The target was an ASCH domain-containing protein, possibly a single domain of it, and the site was one face of a helix with its neighbouring loops.

Target sequence: MKALSIMQPWAWLIVNGHKAIENRNWRCHYRGPVLIHAGKKVDTWARADLWRGRHPVTGAPIALDLPDAFDRGGIVGEAEIVDCVERSDDPWFVGRFGIVLRNARPLPFRPCKGALGFFEPKFEEA

Starting minibinder, 65 residues: LDPFLIELIFASRRLFHRLNGIPSHVTSEEEKALFKKYEAGKVTYDDIKKLFGDAYDIAYKKLKQ

Nothing was tested at the bench: all structures and effects on binding were computed predictions.

At the start, the binder's Ile9, Phe10 and Arg13 (first helix) and Glu31, Leu34 and Phe35 (second helix) surrounded target Trp45. Binder Glu7 formed salt bridges with target Arg52 and Arg54, as did binder Arg14 with target Asp49. In the binder's connecting loop, Ser24 and His25 rested against target Trp10. Each round made one mutation in the parent sequence, the best binder design up to then.

## Round 1: position 14

Mutating arginine 14 to tyrosine, in the first helix, was predicted to impair binding. Tyrosine hydrogen-bonded to target Asp49 and Arg52 but gave up the salt bridge to Asp49. That charge pair probably outweighed the cost of placing arginine near the like-charged Arg52.

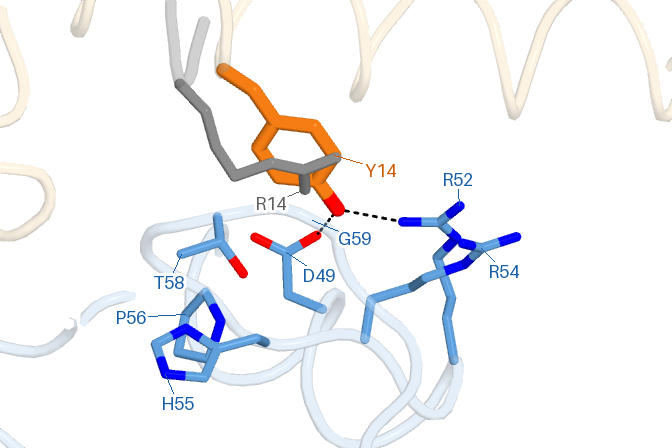
Arginine 14 (gray) to tyrosine (orange), with target residues in blue, including Asp49 and Arg52. In every panel, a dashed line is a polar contact in that particular model; only those that persist from model to model count as bonds in the text.

## Round 2: position 27

Changing threonine 27 to isoleucine, in the loop, gave a better predicted binder. Threonine had only grazed target Asp43 and Trp45, whereas isoleucine settled against both, presumably burying more nonpolar surface. The mutation entered the parent sequence.

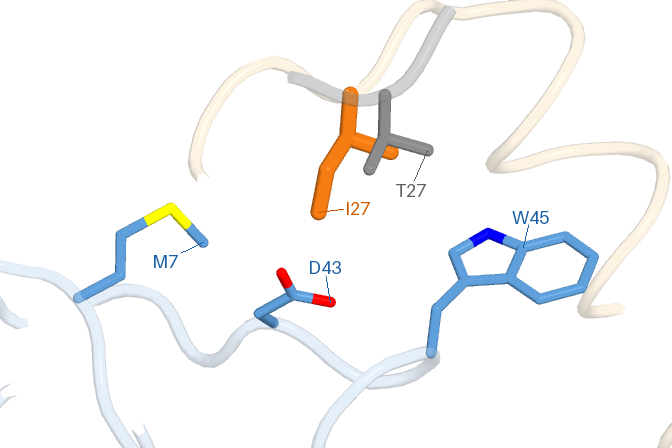
Threonine 27 to isoleucine, with target Met7, Asp43 and Trp45.

## Round 3: position 24

With the loop mutation serine 24 to isoleucine, the modelled interface improved. Isoleucine kept the contact with target Trp10 and added Val57, a hydrophobic pair likely to suit it better than a small polar residue. Neighbouring binder Pro23 exchanged target Asn23 and Asn25 for Val94. Ile24 was carried forward with Ile27.

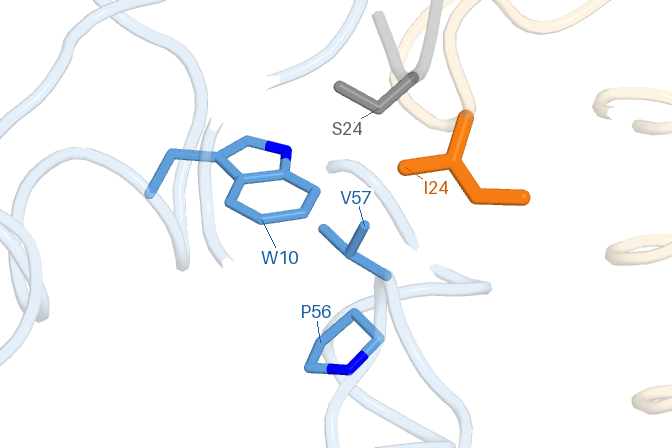
Serine 24 to isoleucine near target Trp10 and Val57, with the old binder overlaid on the new pose.

## Round 4: position 23

Mutating proline 23 to alanine produced a poorer predicted binder. This loop proline had touched target Val94 and Gly95, while alanine reached only Val94. Removing the ring may also have loosened the loop.

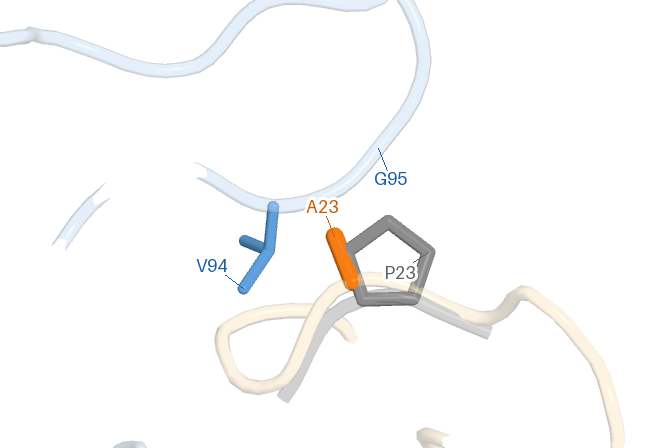
Proline 23 to alanine, with target Val94 and Gly95.

## Round 5: position 25

On changing histidine 25 to asparagine in the loop, the modelled interface deteriorated. Histidine had lain against target Trp10 and Asn23. Asparagine retained Trp10 and hydrogen-bonded to target Glu22 and the Asn23 backbone, while nearby contacts reshuffled. The new bonds apparently did not compensate for the ring's packing.

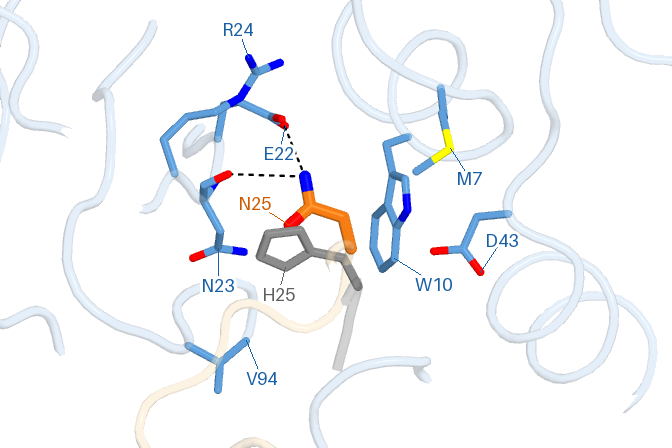
Histidine 25 to asparagine, with target Trp10, Glu22 and Asn23.

## Round 6: position 9

Mutating isoleucine 9 to methionine, in the first helix, left predicted binding about the same. Both side chains met target Trp45, suggesting that a flexible hydrophobic chain could stand in for the branched one. The parent sequence kept isoleucine.

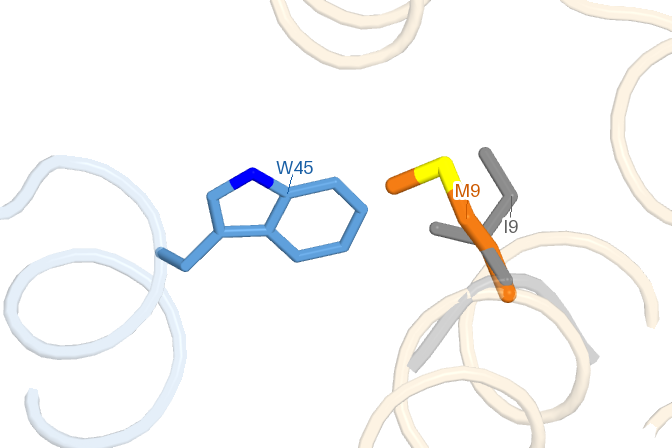
Isoleucine 9 to methionine, beside target Trp45.

## Round 7: position 17

Changing histidine 17 to arginine made no appreciable difference to predicted binding and was not adopted. A few contacts shifted elsewhere, but neither side chain at this first-helix position engaged the target consistently, which probably explained the tolerance.

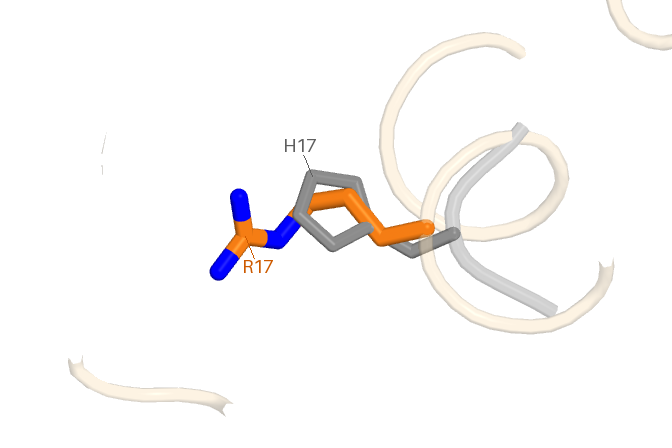
Histidine 17 to arginine, with no target residue near enough to draw.

## Round 8: position 25

The mutation histidine 25 to arginine was predicted to impair binding severely. Arginine still touched target Trp10 and hydrogen-bonded to the Asn23 backbone, but it brought a positive charge close to target Arg24. Repulsion was a plausible cause, and binder Pro23 also lost target Val94.

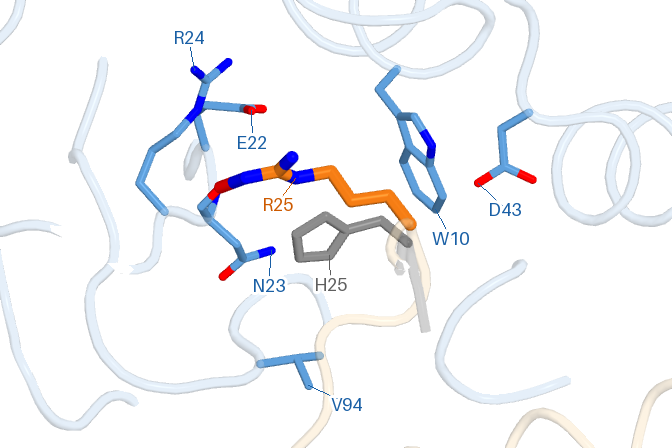
Histidine 25 to arginine, with target Trp10, Asn23 and Arg24.

## Round 9: position 13

Mutating arginine 13 to phenylalanine, in the first helix, gave a much poorer predicted binder. Arginine had lain against target Trp45, but the mutant could not be placed reliably. A rigid ring may not have fitted where the flexible chain did.

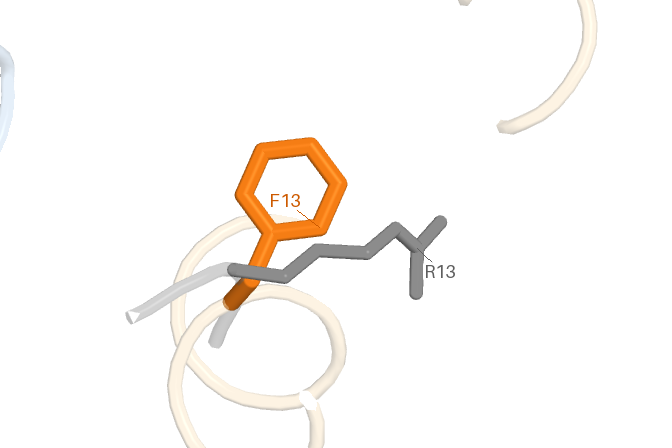
Arginine 13 to phenylalanine, with the old binder overlaid on the new pose and no target residue in drawing range.

## Round 10: position 7

After changing glutamate 7 to aspartate in the first helix, predicted binding held roughly steady. The shorter acid kept the salt bridge to target Arg52 and lost that to Arg54, suggesting the latter mattered little. Glutamate stayed in the parent sequence.

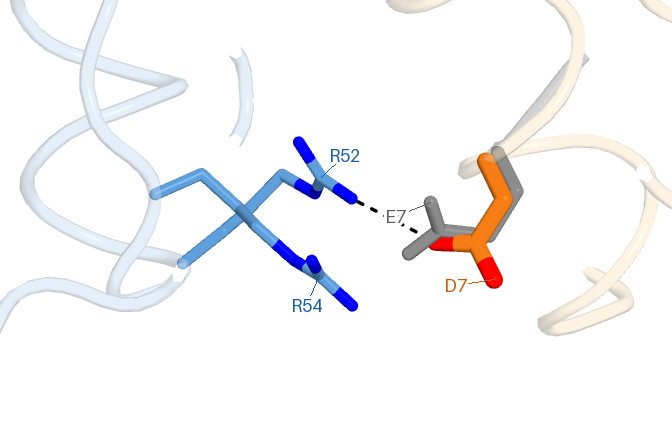
Glutamate 7 to aspartate, with target Arg52 and Arg54.

## Round 11: position 14

With the mutation arginine 14 to proline, the modelled interface deteriorated sharply. Arginine had paired with target Asp49 and touched Thr58 and Gly59; with proline, no dependable binding arrangement emerged. Proline lacks both the charge and a backbone amide hydrogen, so it probably also disrupted the helix.

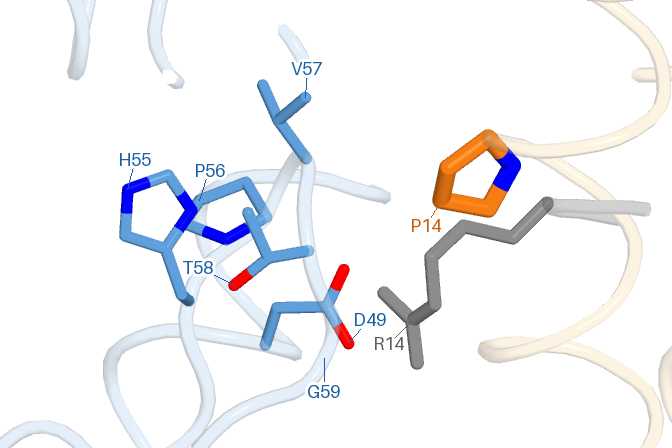
Arginine 14 to proline, with target Asp49, Thr58 and Gly59.

## Round 12: position 25

Changing histidine 25 to glutamine was predicted to impair binding. Glutamine stayed against target Trp10 but replaced the packing against target Asn23 with a hydrogen bond. As with asparagine, an amide seemed an inadequate substitute for an aromatic ring.

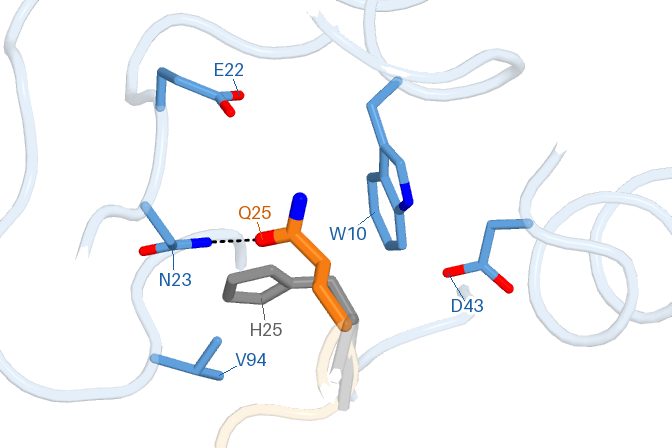
Histidine 25 to glutamine, with target Trp10 and Asn23.

## Round 13: position 10

Mutating phenylalanine 10 to aspartate yielded a far poorer predicted binder. From the first helix, the ring had spanned target Trp45, Ala48, Asp49 and Arg52; without it, the binder's placement became uncertain. Aspartate likely removed central hydrophobic packing while bringing negative charge towards Asp49.

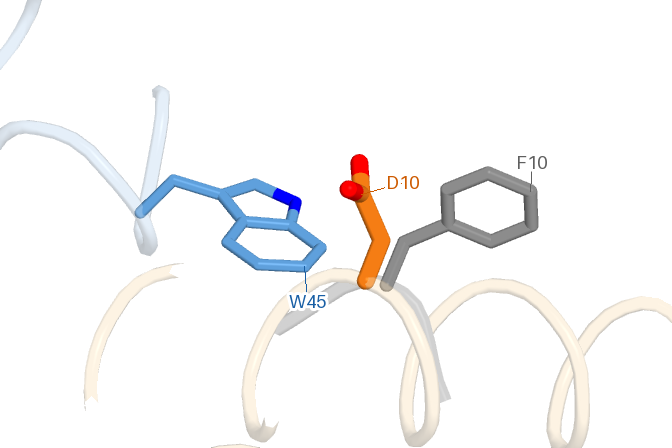
Phenylalanine 10 to aspartate, with target Trp45 and the old binder overlaid on the new pose.

## Round 14: position 35

On mutating phenylalanine 35 to isoleucine in the second helix, the modelled interface deteriorated. Isoleucine retained target Thr44 and Trp45 but no longer reached Ala48, and some packing elsewhere disappeared. A new salt bridge from binder Glu39 to target Arg47 apparently did not offset these losses.

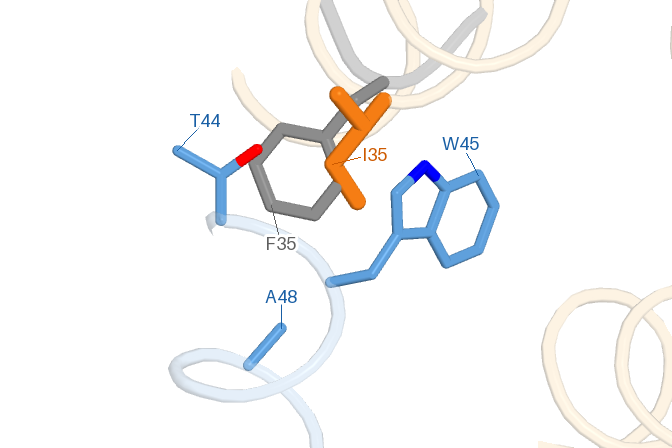
Phenylalanine 35 to isoleucine, with target Thr44, Trp45 and Ala48.

## Round 15: position 9

Changing isoleucine 9 to phenylalanine made a poorer predicted binder. The position still touched target Trp45, which gained a contact with binder Phe52 but lost binder Ile27. Since methionine had been tolerated, the ring's rigid bulk may have disturbed the packing around the tryptophan.

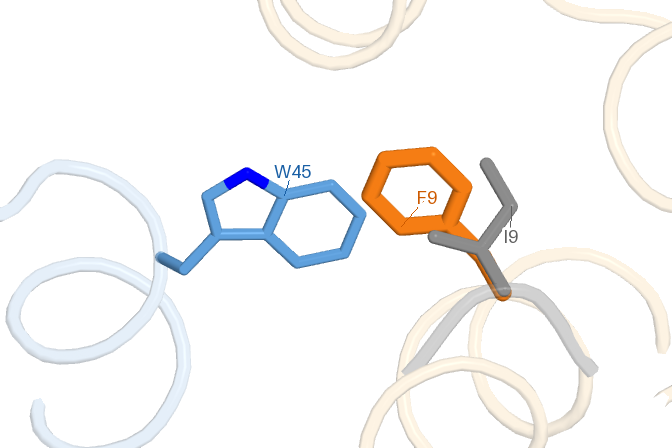
Isoleucine 9 to phenylalanine, beside target Trp45.

## Round 16: position 24

Mutating isoleucine 24 to aspartate was predicted to impair binding greatly. Isoleucine had contacted target Trp10 and Val57, whereas the mutant had no trustworthy position on the target. Burying a charge against that nonpolar patch would probably be costly.

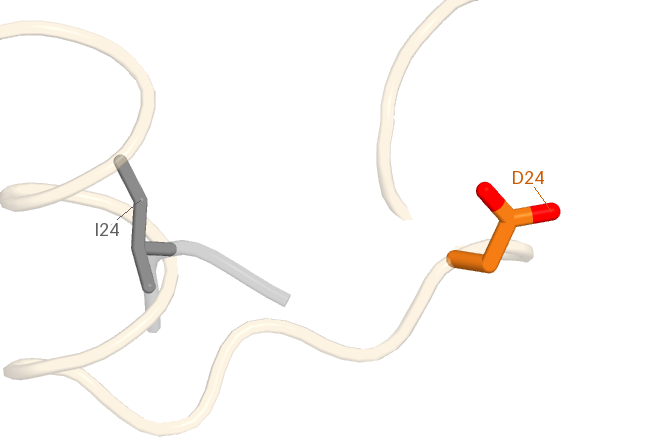
Isoleucine 24 to aspartate, with the old binder overlaid on the new pose and no target residue close enough to show.

## Round 17: position 27

Changing isoleucine 27 to glutamine gave a comparable predicted binder. Glutamine still leaned on target Trp45 and swapped packing against target Asp43 for a hydrogen bond. Reaching both residues, as threonine scarcely had, seemed more important than being nonpolar. The parent sequence retained isoleucine.

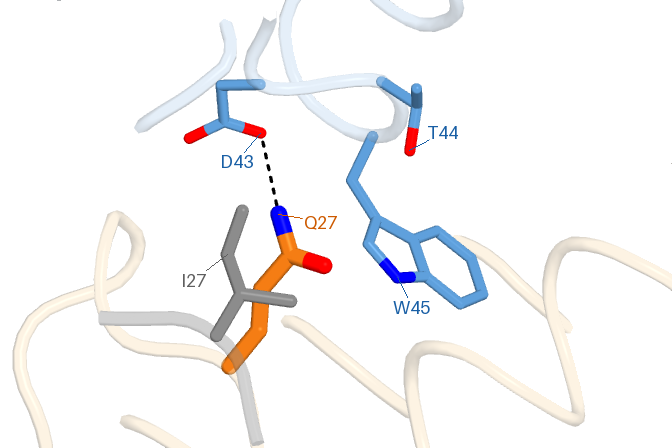
Isoleucine 27 to glutamine, with target Asp43 and Trp45.

## Round 18: position 31

The second-helix mutation glutamate 31 to serine was predicted to impair binding. The backbone hydrogen bond to target Trp45 survived, but both this position and binder Ile27 lost their packing against it. Serine was probably too short to help enclose the ring.

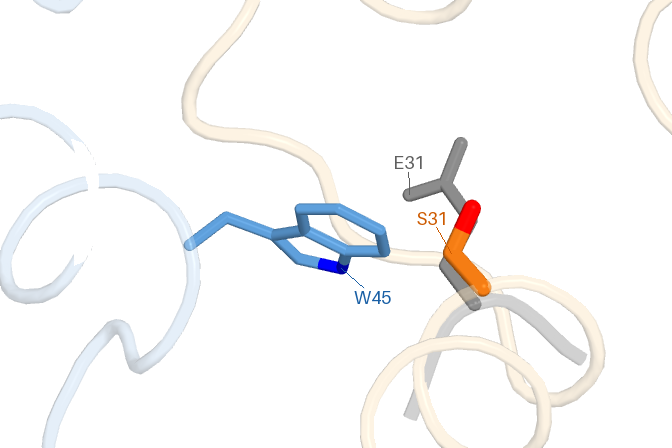
Glutamate 31 to serine, beside target Trp45.

## Round 19: position 25

With the mutation histidine 25 to tyrosine, the modelled interface improved. Tyrosine kept target Asn23 and exchanged Trp10 for Val94, while binder Ile24 also left Trp10. A larger aromatic ring may have fitted this surface better, although the contacts alone did not explain the gain. The mutation was kept.

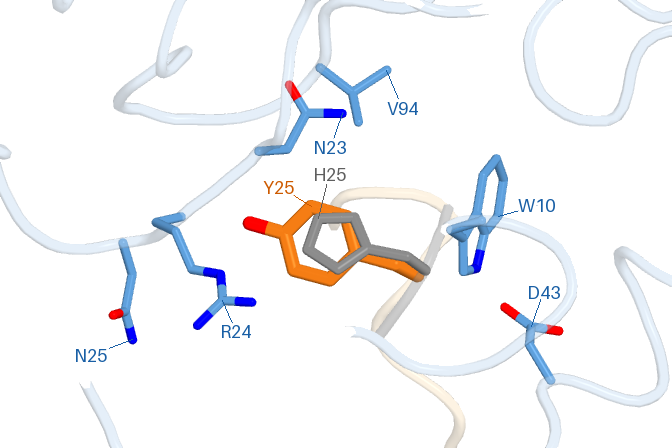
Histidine 25 to tyrosine, with target Trp10, Asn23 and Val94.

## The resulting design

The best design combined threonine 27 to isoleucine, serine 24 to isoleucine and histidine 25 to tyrosine, all in the loop. It was a far better predicted binder than the start, with a confidently modelled interface.

Final sequence: LDPFLIELIFASRRLFHRLNGIPIYVISEEEKALFKKYEAGKVTYDDIKKLFGDAYDIAYKKLKQ

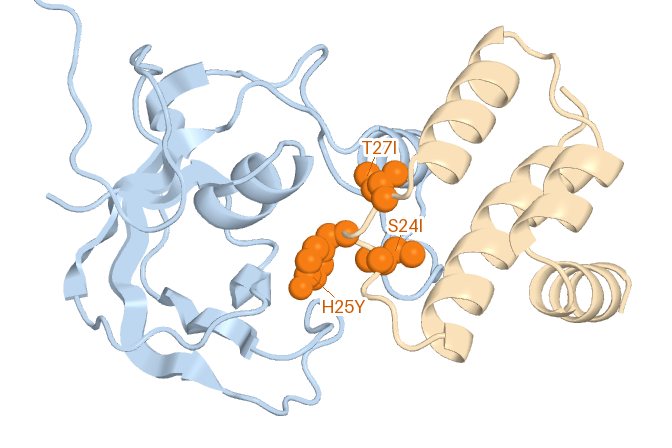
The final complex, with the target pale blue, the binder pale orange and the mutated side chains as orange spheres.

The predictions favored enclosing target Trp45 with binder aromatics at 10 and 35, isoleucine or methionine at 9, and long side chains such as Arg13 and Glu31, alongside the untested Leu34. They also favored a positive charge at binder 14, facing target Asp49, and accepted either acid at binder 7, facing target Arg52. In the binder's loop, they preferred proline at 23, a hydrophobic residue at 24 against target Val57, tyrosine at 25 against target Asn23 and Val94, and enough reach at 27 to meet target Asp43 and Trp45.

They disfavored aspartate at binder 10 or 24, phenylalanine at 9 or 13, proline or tyrosine at 14, arginine or an amide at 25, and smaller side chains at 23, 31 or 35. In these models, new hydrogen bonds seldom made up for a lost ring or salt bridge.